BrnT is the toxin of a bacterial toxin–antitoxin system, and a member of its family was the target for the antibody Fv developed here.

Target sequence: MNNKNKFEWDENKRQSNIDKHGIDFEDAIQIFEDRMRVEAPSSQKGEERYITFGVVNEVVLAVVYTNRNNVKRIISARVAHENERRIYYFQE

Starting heavy and light variable domains: VH: QVHLQQSGAELLRPGTSVKMSCKASGYTSTSQLIGWTKQRPGHGLEWIGDIISHNGDTNYNEKFKGKATLTADKSSSTAYMQFSSLTSEDSAIYYCARIRVSRNAPFAWDYWGQGTSVTVSS VL: DIILTQDELSNPVTSGESVSISCRSSKSKHDDTDIDYLNWFLQRPGQSPQLLIYLASYRHSGVSDRFSGSGSGTDFTLEISRVKAEDVGVYYCQQIDHDTITFGGGTKLEIK

Backbone model:
Amino acid sequence: MNNKNKFEWDENKRQSNIDKHGIDFEDAIQIFEDRMRVEAPSSQKGEERYITFGVVNEVVLAVVYTNRNNVKRIISARVAHENERRIYYFQE
Amino acid sequence: QVHLQQSGAELLRPGTSVKMSCKASGYTSTSQLIGWTKQRPGHGLEWIGDIISHNGDTNYNEKFKGKATLTADKSSSTAYMQFSSLTSEDSAIYYCARIRVSRNAPFAWDYWGQGTSVTVSS
Amino acid sequence: DIILTQDELSNPVTSGESVSISCRSSKSKHDDTDIDYLNWFLQRPGQSPQLLIYLASYRHSGVSDRFSGSGSGTDFTLEISRVKAEDVGVYYCQQIDHDTITFGGGTKLEIK
């Protein structure tokens, strides 16, 4: 998949994310193909961050990213917690 | 507009059980996540558990497993909490609150009931 | 289990002063890229808790801009500027981590 114009990340963060969570950013970006994904605010003061909950390979993931010049910069990717899966499956 | 109305005060004997209610009104969603807390006089807040009214899905603080039972009646928008085997340590005010499951304010506890006072006589 | 520690304020506060209330989580720092599900509440005497801040720094609708939340990871702060009589009560932080919801022990604010 050629996603160079849509996504970016720090390579050291990609590797540490694999070590910590077992998820490669190259695979995690598939979350943006999930039409049922849920985007929520996660930004802190001075930093505009977003979190997306969506299914990748039959597992609900949580992907944190920021927007930079129409490119999504991936910051972290992990399996969603049980409470976060509630956002995905049971949102009002 | 959003309102959580809790059932009235209870005076109970040790060893009995109590079931209290939390009725939600003033919003259009058919699915509600309702959390429950305990507050003893002079003490802080303690999470007991929560329940999704739509399907009865629950999550409990381990400390309260076997003690608290959460149920819901989605047709009446009412959540219930039952405590068993009451002791004087169960004397407290119990609050219900709406927990947001929305993308805009995830897990914000934005509306609280007025509380149900439970007194277990010695 | 996660423990949230809130320090006591050493003295009653003079009306019009600013005050900082701390909340420290025993959560591991290895979660430094995670979302901070941290709420702040005020419980006025004889009343139910009311939400002030969610997601560590977002003010709930209708909350005065005198209240500001900050921090991330394990250290969080609630700032209250120009403290008023109506701010008297107990302030609780609350963290949602995985499936566990924890309240801090509370910080009592009194005005002299």
């Amino acid at each position: 998949m050629n996603n160079k114009n849509k996504f970016e990340w720090d390579e050291n963060k990609r590797q540490s994310n694999i070590d910590k969570h077992g998820i490669d950013f190259e695979d995690a970006i598939q979350i943006f193909e999930d039409r049922m994904r849920v985007e929520a605010p996660s930004s802190q003061k001075g930093e505009e961050r977003y979190i997306t909950f969506g299914v990748v390979n039959e597992v609900v993931l949580a992907v944190v990213y920021t927007n930079r010049n129409n490119v999504k910069r991936i910051i972290s990717a992990r399996v969603a917690h049980e409470n976060e899966r509630r956002i995905y499956y049971f949102q009002e | 507009q959003v309102h959580l109305q809790q059932s009235g005060a209870e005076l109970l004997r040790p060893g009995t059980s109590v079931k209290m209610s939390c009725k939600a009104s003033g919003y259009t969603s058919t699915s509600q996540l309702i959390g429950w807390t305990k507050q003893r006089p002079g003490h802080g807040l303690e999470w007991i558990g929560d329940i999704i009214s739509h399907n009865g899905d629950t999550n409990y603080n381990e400390k309260f497993k076997g003690k608290a039972t959460l149920t819901a009646d989605k047709s009446s928008s009412t959540a219930y909490m039952q405590f068993s085997s009451l002791t004087s340590e169960d004397s407290a005010i119990y609050y219900c609150a709406r927990i947001r499951v929305s993308r805009n304010a995830p897990f914000a506890w934005d509306y609280w009931g007025q509380g149900t006072s439970v007194t277990v006589s010695s | 289990d996660i423990i949230l520690t809130q320090d006591e304020l050493s003295n009653p506060v003079t009306s019009g002063e600013s005050v900082s209330i701390s909340c420290r989580s025993s959560k591991s720092k290895h979660d430094d890229t995670d979302i901070d599900y941290l709420n702040w509440f005020l419980q006025r005497p004889g009343q139910s808790p009311q939400l002030l801040i969610y997601l560590a720094s977002y003010r709930h609708s209708g909350v005065s801009d005198r209240f500001s939340g900050s921090g991330s990871g394990t250290d969080f702060t609630l700032e209250i500027s120009r403290v008023k009589a109506e701010d008297v009560g107990v302030y609780y932080c609350q963290q949602i981590d995985h499936d566990t919801i924890t309240f801090g022990g509370g910080t009592k604010l009194e005005i002299k």

Residues are numbered sequentially along each chain rather than by an antibody convention. The site on the target combined a helix carrying E82, N83, E84, R86 and I87 with a neighboring sheet that included E39 to S43, R49, I51, I75, S76 and R78. Around these lay the helical residue K20 and the loop residues Q44, H81, F90 and E92. In the starting design, the heavy chain met mainly the helix and the target's tail, while the light chain spanned the sheet and the start of the helix.

All structures and outcomes described here are computed predictions, and none has been tested by experiment. Each round edited the best design so far, called the parent sequence, and was compared with it.

## Round 1: light I96→V

The light I96→V variant was predicted to bind the target about as well as the parent sequence. This CDR-L3 residue only grazed target N83, whether it was isoleucine or valine. The deleted carbon apparently contributed little, and the edit was not kept.

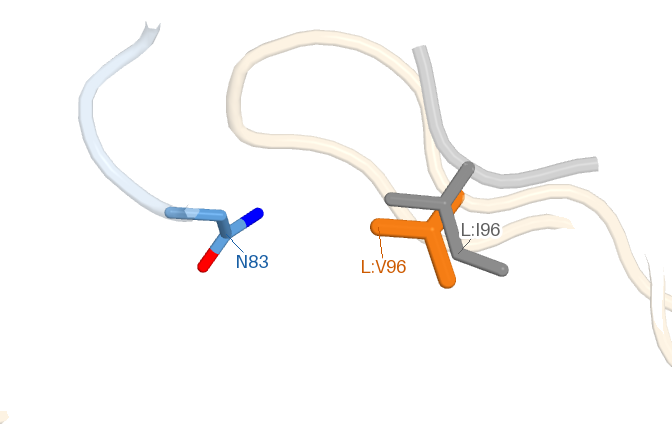
Light I96→V beside target N83, with the old side chain in gray, the new one in orange and target residues in blue. The close-ups each come from a single predicted structure, whose polar contacts are dashed; a bond that most other predictions lack is treated as absent in the text.

## Round 2: heavy S31→I

Against the target, heavy S31→I performed on par with the parent sequence in the prediction. The CDR-H1 serine had brushed target F90 and E92, whereas isoleucine packed against F90. Although an aliphatic group suits an aromatic neighbor, the added contact brought no clear benefit, and serine stayed.

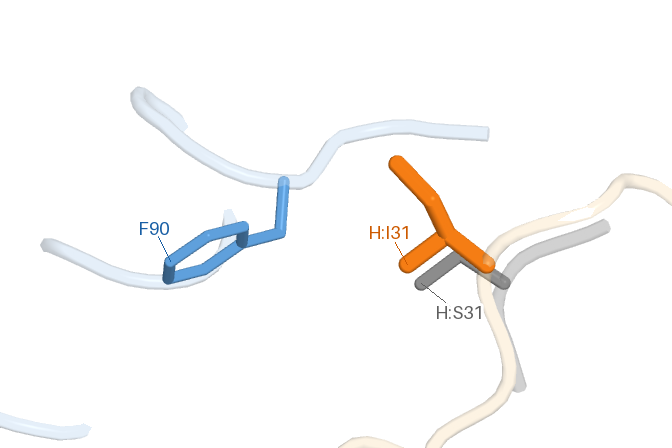
Heavy S31→I with target F90.

## Round 3: light Y37→H

For light Y37→H, the predicted effect on binding was strongly unfavorable. The CDR-L1 tyrosine had both packed against target E84 and hydrogen-bonded to it. The histidine variant could not be placed on the target with confidence, so its contacts could not be interpreted. Histidine can donate a hydrogen bond, but it is shorter than tyrosine and may have lacked the reach. The edit was discarded.

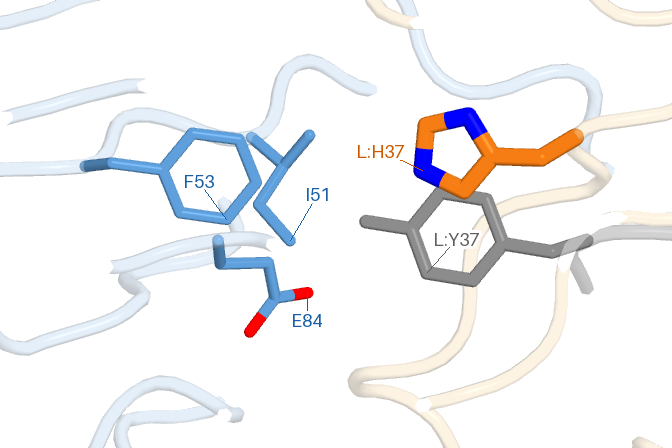
Light Y37→H with target I51, F53 and E84.

## Round 4: light T33→R

The light T33→R variant was expected to bind much as the parent sequence did. Threonine, in CDR-L1, had rested against target I75, while arginine found no lasting partner. Nearby, light D34 gained packing on target V64 and a hydrogen bond to S76, but heavy R103 lost its packing on A40 and light D99 its packing on E82. These changes may have offset one another, and the parent sequence was retained.

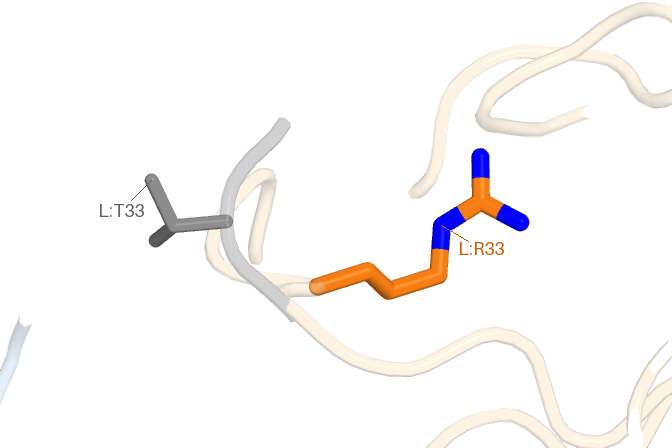
Light T33→R, with the old binder superimposed on the new pose and no target residue near enough to draw.

## Round 5: heavy I52→T

In the prediction, heavy I52→T performed worse than the parent sequence. The CDR-H2 isoleucine had packed against target R86 and F90, but the smaller, more polar threonine made only glancing contact with R86. The salt bridge from heavy D57 to R86 also disappeared. Arginine has a hydrocarbon stem beneath its charged tip, and isoleucine probably suited that stem better. The edit was dropped.

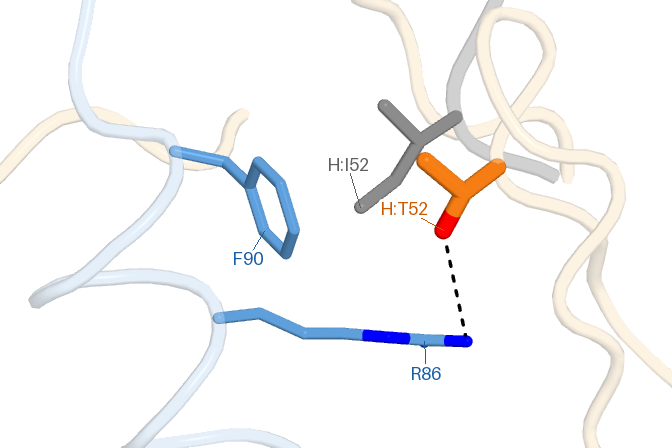
Heavy I52→T with target R86 and F90.

## Round 6: heavy F107→I and light Y37→F

With heavy F107→I and light Y37→F together, the computed outcome was strongly unfavorable. Heavy F107, in CDR-H3, had covered target N83, E84 and I87, whereas isoleucine reached only I87. Phenylalanine at light 37 still packed on E84 but had no hydroxyl with which to hydrogen-bond.

Heavy I52 and V101 also lost their packing on target R86, and heavy R103 its packing on A40, although light H98 gained a backbone-to-backbone hydrogen bond with N83. Both edits removed contacts with the same helix, so their shares of the decline could not be separated. Neither was kept.

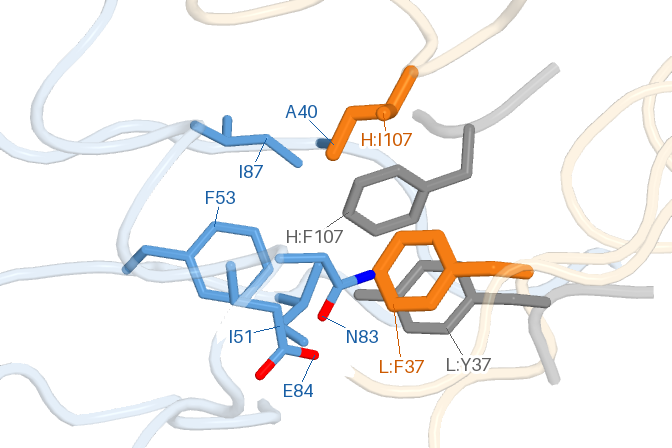
Light Y37→F and heavy F107→I with target A40, I51, F53, N83, E84 and I87.

## Round 7: heavy S31→N and heavy L33→Y

The variant carrying heavy S31→N and L33→Y was predicted to bind about as well as the parent sequence. In CDR-H1, asparagine packed on target F90, which serine had only brushed, and tyrosine hydrogen-bonded to R86, which leucine had scarcely reached. However, heavy D57 lost its salt bridge to R86. The arginine seemed to have exchanged one polar partner for another, and the pair was not carried forward.

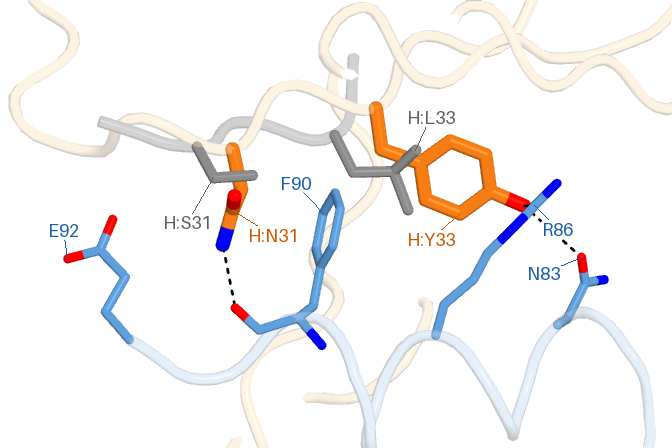
Heavy L33→Y and S31→N with target N83, R86, F90 and E92.

## Round 8: heavy R103→G

Against the target, heavy R103→G was predicted to outperform the parent sequence. The CDR-H3 arginine had lain against target V38, E39 and A40 without forming a salt bridge, and glycine only skimmed E39 and A40. Elsewhere in the loop, heavy P106 now packed on A40, and heavy V101 moved from R86 and I87 to F90.

Removing a long side chain and freeing the backbone may have let the loop settle more comfortably, even though the edited residue itself made less contact. This variant became the parent sequence.

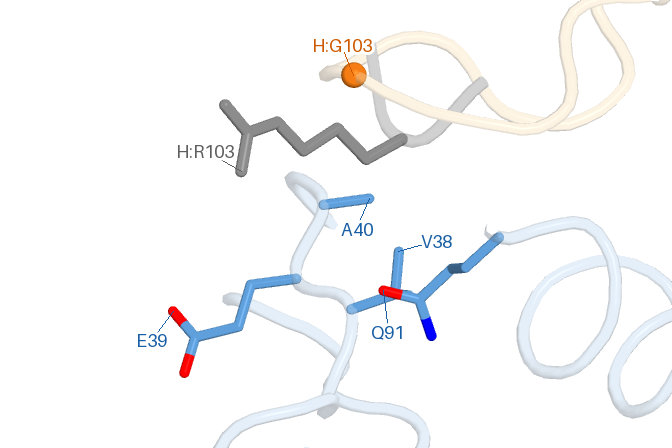
Heavy R103→G with target V38, E39, A40 and Q91.

## Round 9: light Y37→F

For light Y37→F alone, the predicted effect was unfavorable. The ring still packed on target E84, but the hydrogen bond was gone, and new packing of light T33 on S76 did not compensate. Because the two side chains differ only by a hydroxyl, the result pointed to that group. Taken with round 3, it suggested that E84 needed a donor held at tyrosine's length. Tyrosine stayed.

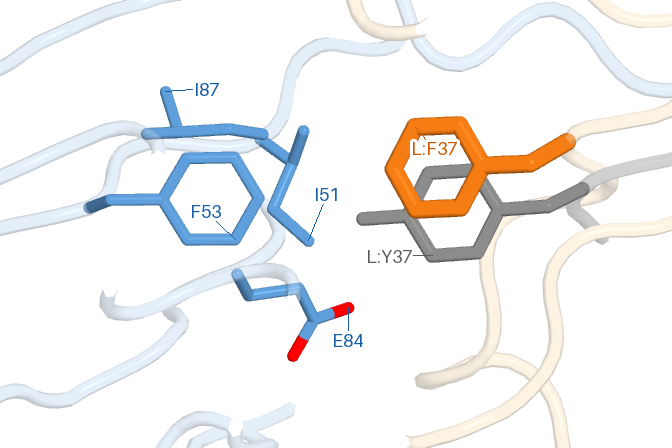
Light Y37→F with target I51, F53, E84 and I87.

## Round 10: heavy Q32→N and heavy F107→T

The variant with heavy Q32→N and F107→T was expected to bind far worse than the parent sequence. Heavy residue 32, in CDR-H1, only grazed target F90 before and after. At heavy 107, broad packing across N83, E84 and I87 dwindled to slight contact with N83 and I87.

The light chain was affected too: T33 shifted from target I75 to S76, I35 lost its packing on S42, and H98 lost its backbone hydrogen bond to N83, although I96 now packed there. Loss of the aromatic ring was the likelier cause, but it was not tested alone. Both edits were discarded.

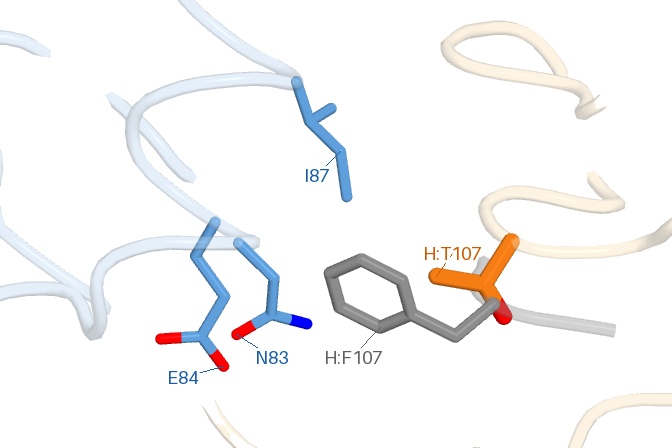
Heavy F107→T with target N83, E84 and I87.

## Round 11: light I35→V

In the prediction, light I35→V performed better than the parent sequence. Valine preserved this CDR-L1 position's packing on target S42 and I51, and light S57, in CDR-L2, gained a backbone hydrogen bond to Q44. A slightly smaller branched side chain may have allowed the light chain to sit closer to the sheet. The edit joined heavy R103→G in the parent sequence.

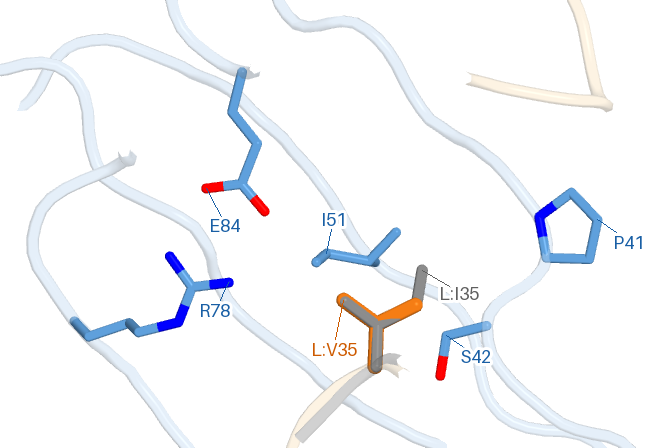
Light I35→V with target P41, S42, I51, R78 and E84.

## Round 12: heavy D50→A and light T33→I

For heavy D50→A with light T33→I, the computed outcome was strongly unfavorable. Heavy D50, in CDR-H2, had formed a salt bridge with target R86, and alanine made no sustained contact. Light T33 had packed on I75 and made a backbone hydrogen bond to S76, whereas isoleucine only brushed R49. Light D34 gained a backbone hydrogen bond to S42, while light S57 lost its bond to Q44.

Since light 33 had tolerated arginine in an earlier parent sequence, the missing salt bridge was a plausible cause, though the pairing left this uncertain. Neither edit was kept.

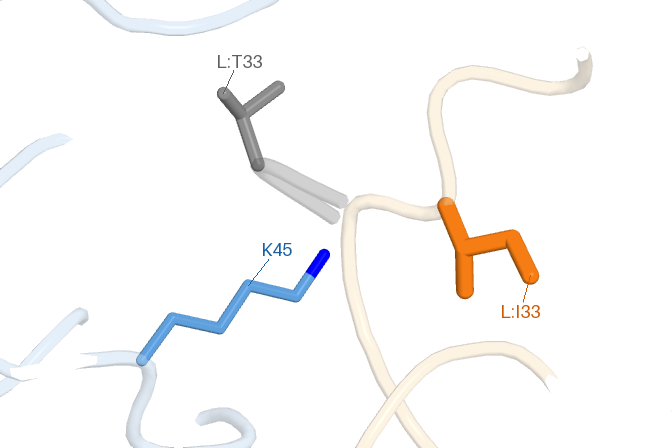
Light T33→I with target K45, the old binder superimposed on the new pose.

## Round 13: heavy V101→M and light I96→L

The variant combining heavy V101→M and light I96→L was predicted to bind better than the parent sequence. Heavy V101 had packed on target F90, while the longer, flexible methionine packed on the terminal residue E92, with a backbone hydrogen bond as well. Light 96 remained in only marginal contact with N83, and light H98 lost its backbone hydrogen bond to that residue.

The new contacts suggested a benefit from reaching the target's tail, but neither edit was tested separately. Both entered the parent sequence.

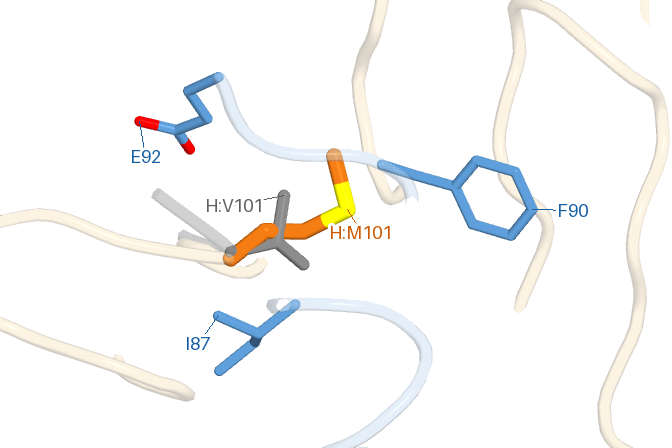
Heavy V101→M with target I87, F90 and E92.

## Round 14: light D31→Y

Against the target, light D31→Y fell short of the parent sequence in the prediction. The CDR-L1 aspartate had packed against target K20 and formed a salt bridge with it, whereas the bulky, uncharged tyrosine found no stable contact. Light D32 lost its backbone hydrogen bond to R49, and light T33 lost its hold on I75 and S76.

New packing of light D34 on V64 and light L96 on N83 did not make up the difference. The charge pair had probably helped to position the loop, and aspartate was retained.

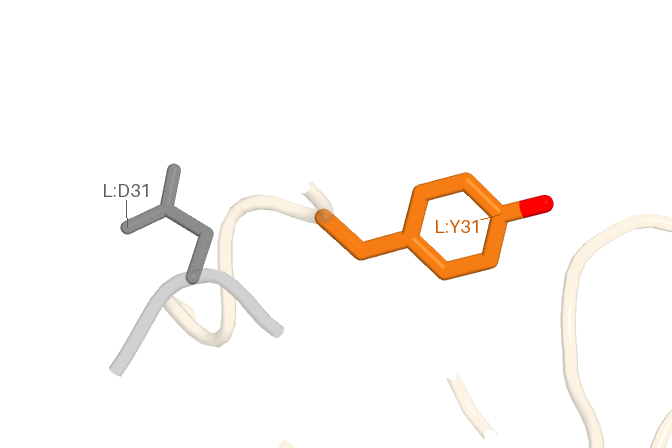
Light D31→Y, with the old binder superimposed on the new pose and no target residue near enough to draw.

## Round 15: heavy F107→I and light T33→G

For heavy F107→I with light T33→G, the predicted effect was unfavorable. Isoleucine packed on target N83 but gave up phenylalanine's contacts with E84 and I87. Glycine exchanged threonine's contacts with I75 and S76 for a backbone hydrogen bond to R49.

Backbone-mediated hydrogen bonds from light D32 to R49, S57 to Q44 and Y58 to S43 were lost, although light Y58 bonded to Q44 and light D99 packed on H81. Heavy D57 also approached target E82, bringing like charges together. The effects of the two edits could not be separated, and both were dropped.

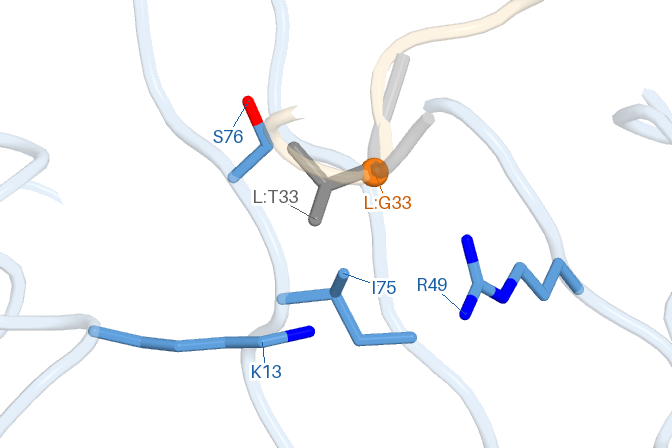
Light T33→G with target K13, R49, I75 and S76.

## Round 16: heavy I52→T

Heavy I52→T, now made in the updated parent sequence, was again predicted to weaken binding. This time threonine kept the packing on target F90 and hydrogen-bonded to R86. Heavy M101 also gained packing on R86 and I87, and heavy N104 on P41.

These gains did not explain the outcome. The loss shared with round 5 was the packing of heavy 52 against R86, which suggested that nonpolar contact there was worth more than a hydrogen bond. Isoleucine stayed.

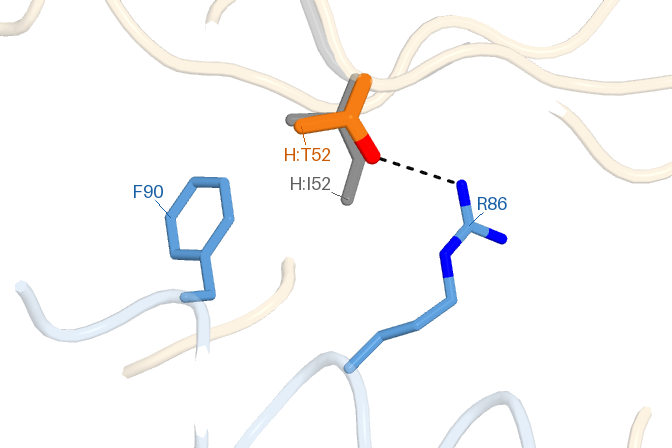
Heavy I52→T with target R86 and F90.

## The final design

The best design came from round 13 and carried heavy V101→M and R103→G with light I35→V and I96→L. It was predicted to bind far better than the starting design, and its interface was modelled with confidence.

Final sequence: VH: QVHLQQSGAELLRPGTSVKMSCKASGYTSTSQLIGWTKQRPGHGLEWIGDIISHNGDTNYNEKFKGKATLTADKSSSTAYMQFSSLTSEDSAIYYCARIRMSGNAPFAWDYWGQGTSVTVSS VL: DIILTQDELSNPVTSGESVSISCRSSKSKHDDTDVDYLNWFLQRPGQSPQLLIYLASYRHSGVSDRFSGSGSGTDFTLEISRVKAEDVGVYYCQQLDHDTITFGGGTKLEIK

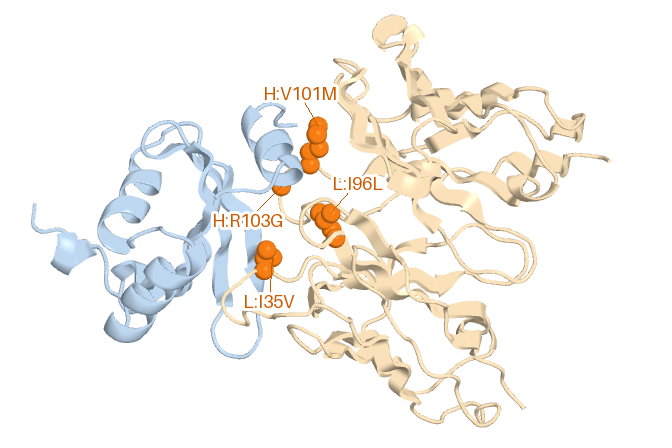
The whole final complex, with the target in pale blue, the binder in pale orange and side chains that differ from the start as orange spheres.

## What the predictions favored at this site

On the target's helix, the predictions favored a tyrosine at light 37 to pack against E84 and hydrogen-bond to it. Target R86 was best served by acidic partners at heavy 50 and 57, together with a hydrophobic side chain at heavy 52 that also met F90. A broad aromatic ring at heavy 107 covered N83, E84 and I87. Every variant that replaced it fared worse, although each carried a second edit.

Toward the sheet, the favored design placed aspartates at light 31 and 34 opposite target K20 and R78, and a compact valine at light 35 against S42 and I51. Light S57 and Y58 supplied hydrogen bonds to Q44 and the backbone of S43. In CDR-H3, glycine was preferred to arginine at heavy 103, and methionine at heavy 101, introduced alongside leucine at light 96, reached E92.

The predictions argued against shortening light Y37 or removing its hydroxyl, replacing heavy I52 with a small polar residue, and exchanging the charge of light D31 for aromatic bulk. Extra packing from heavy 31 offered no clear gain. Overall, they favored preserving the charge pairs and the coverage of the helix while adjusting side-chain size in the surrounding loops.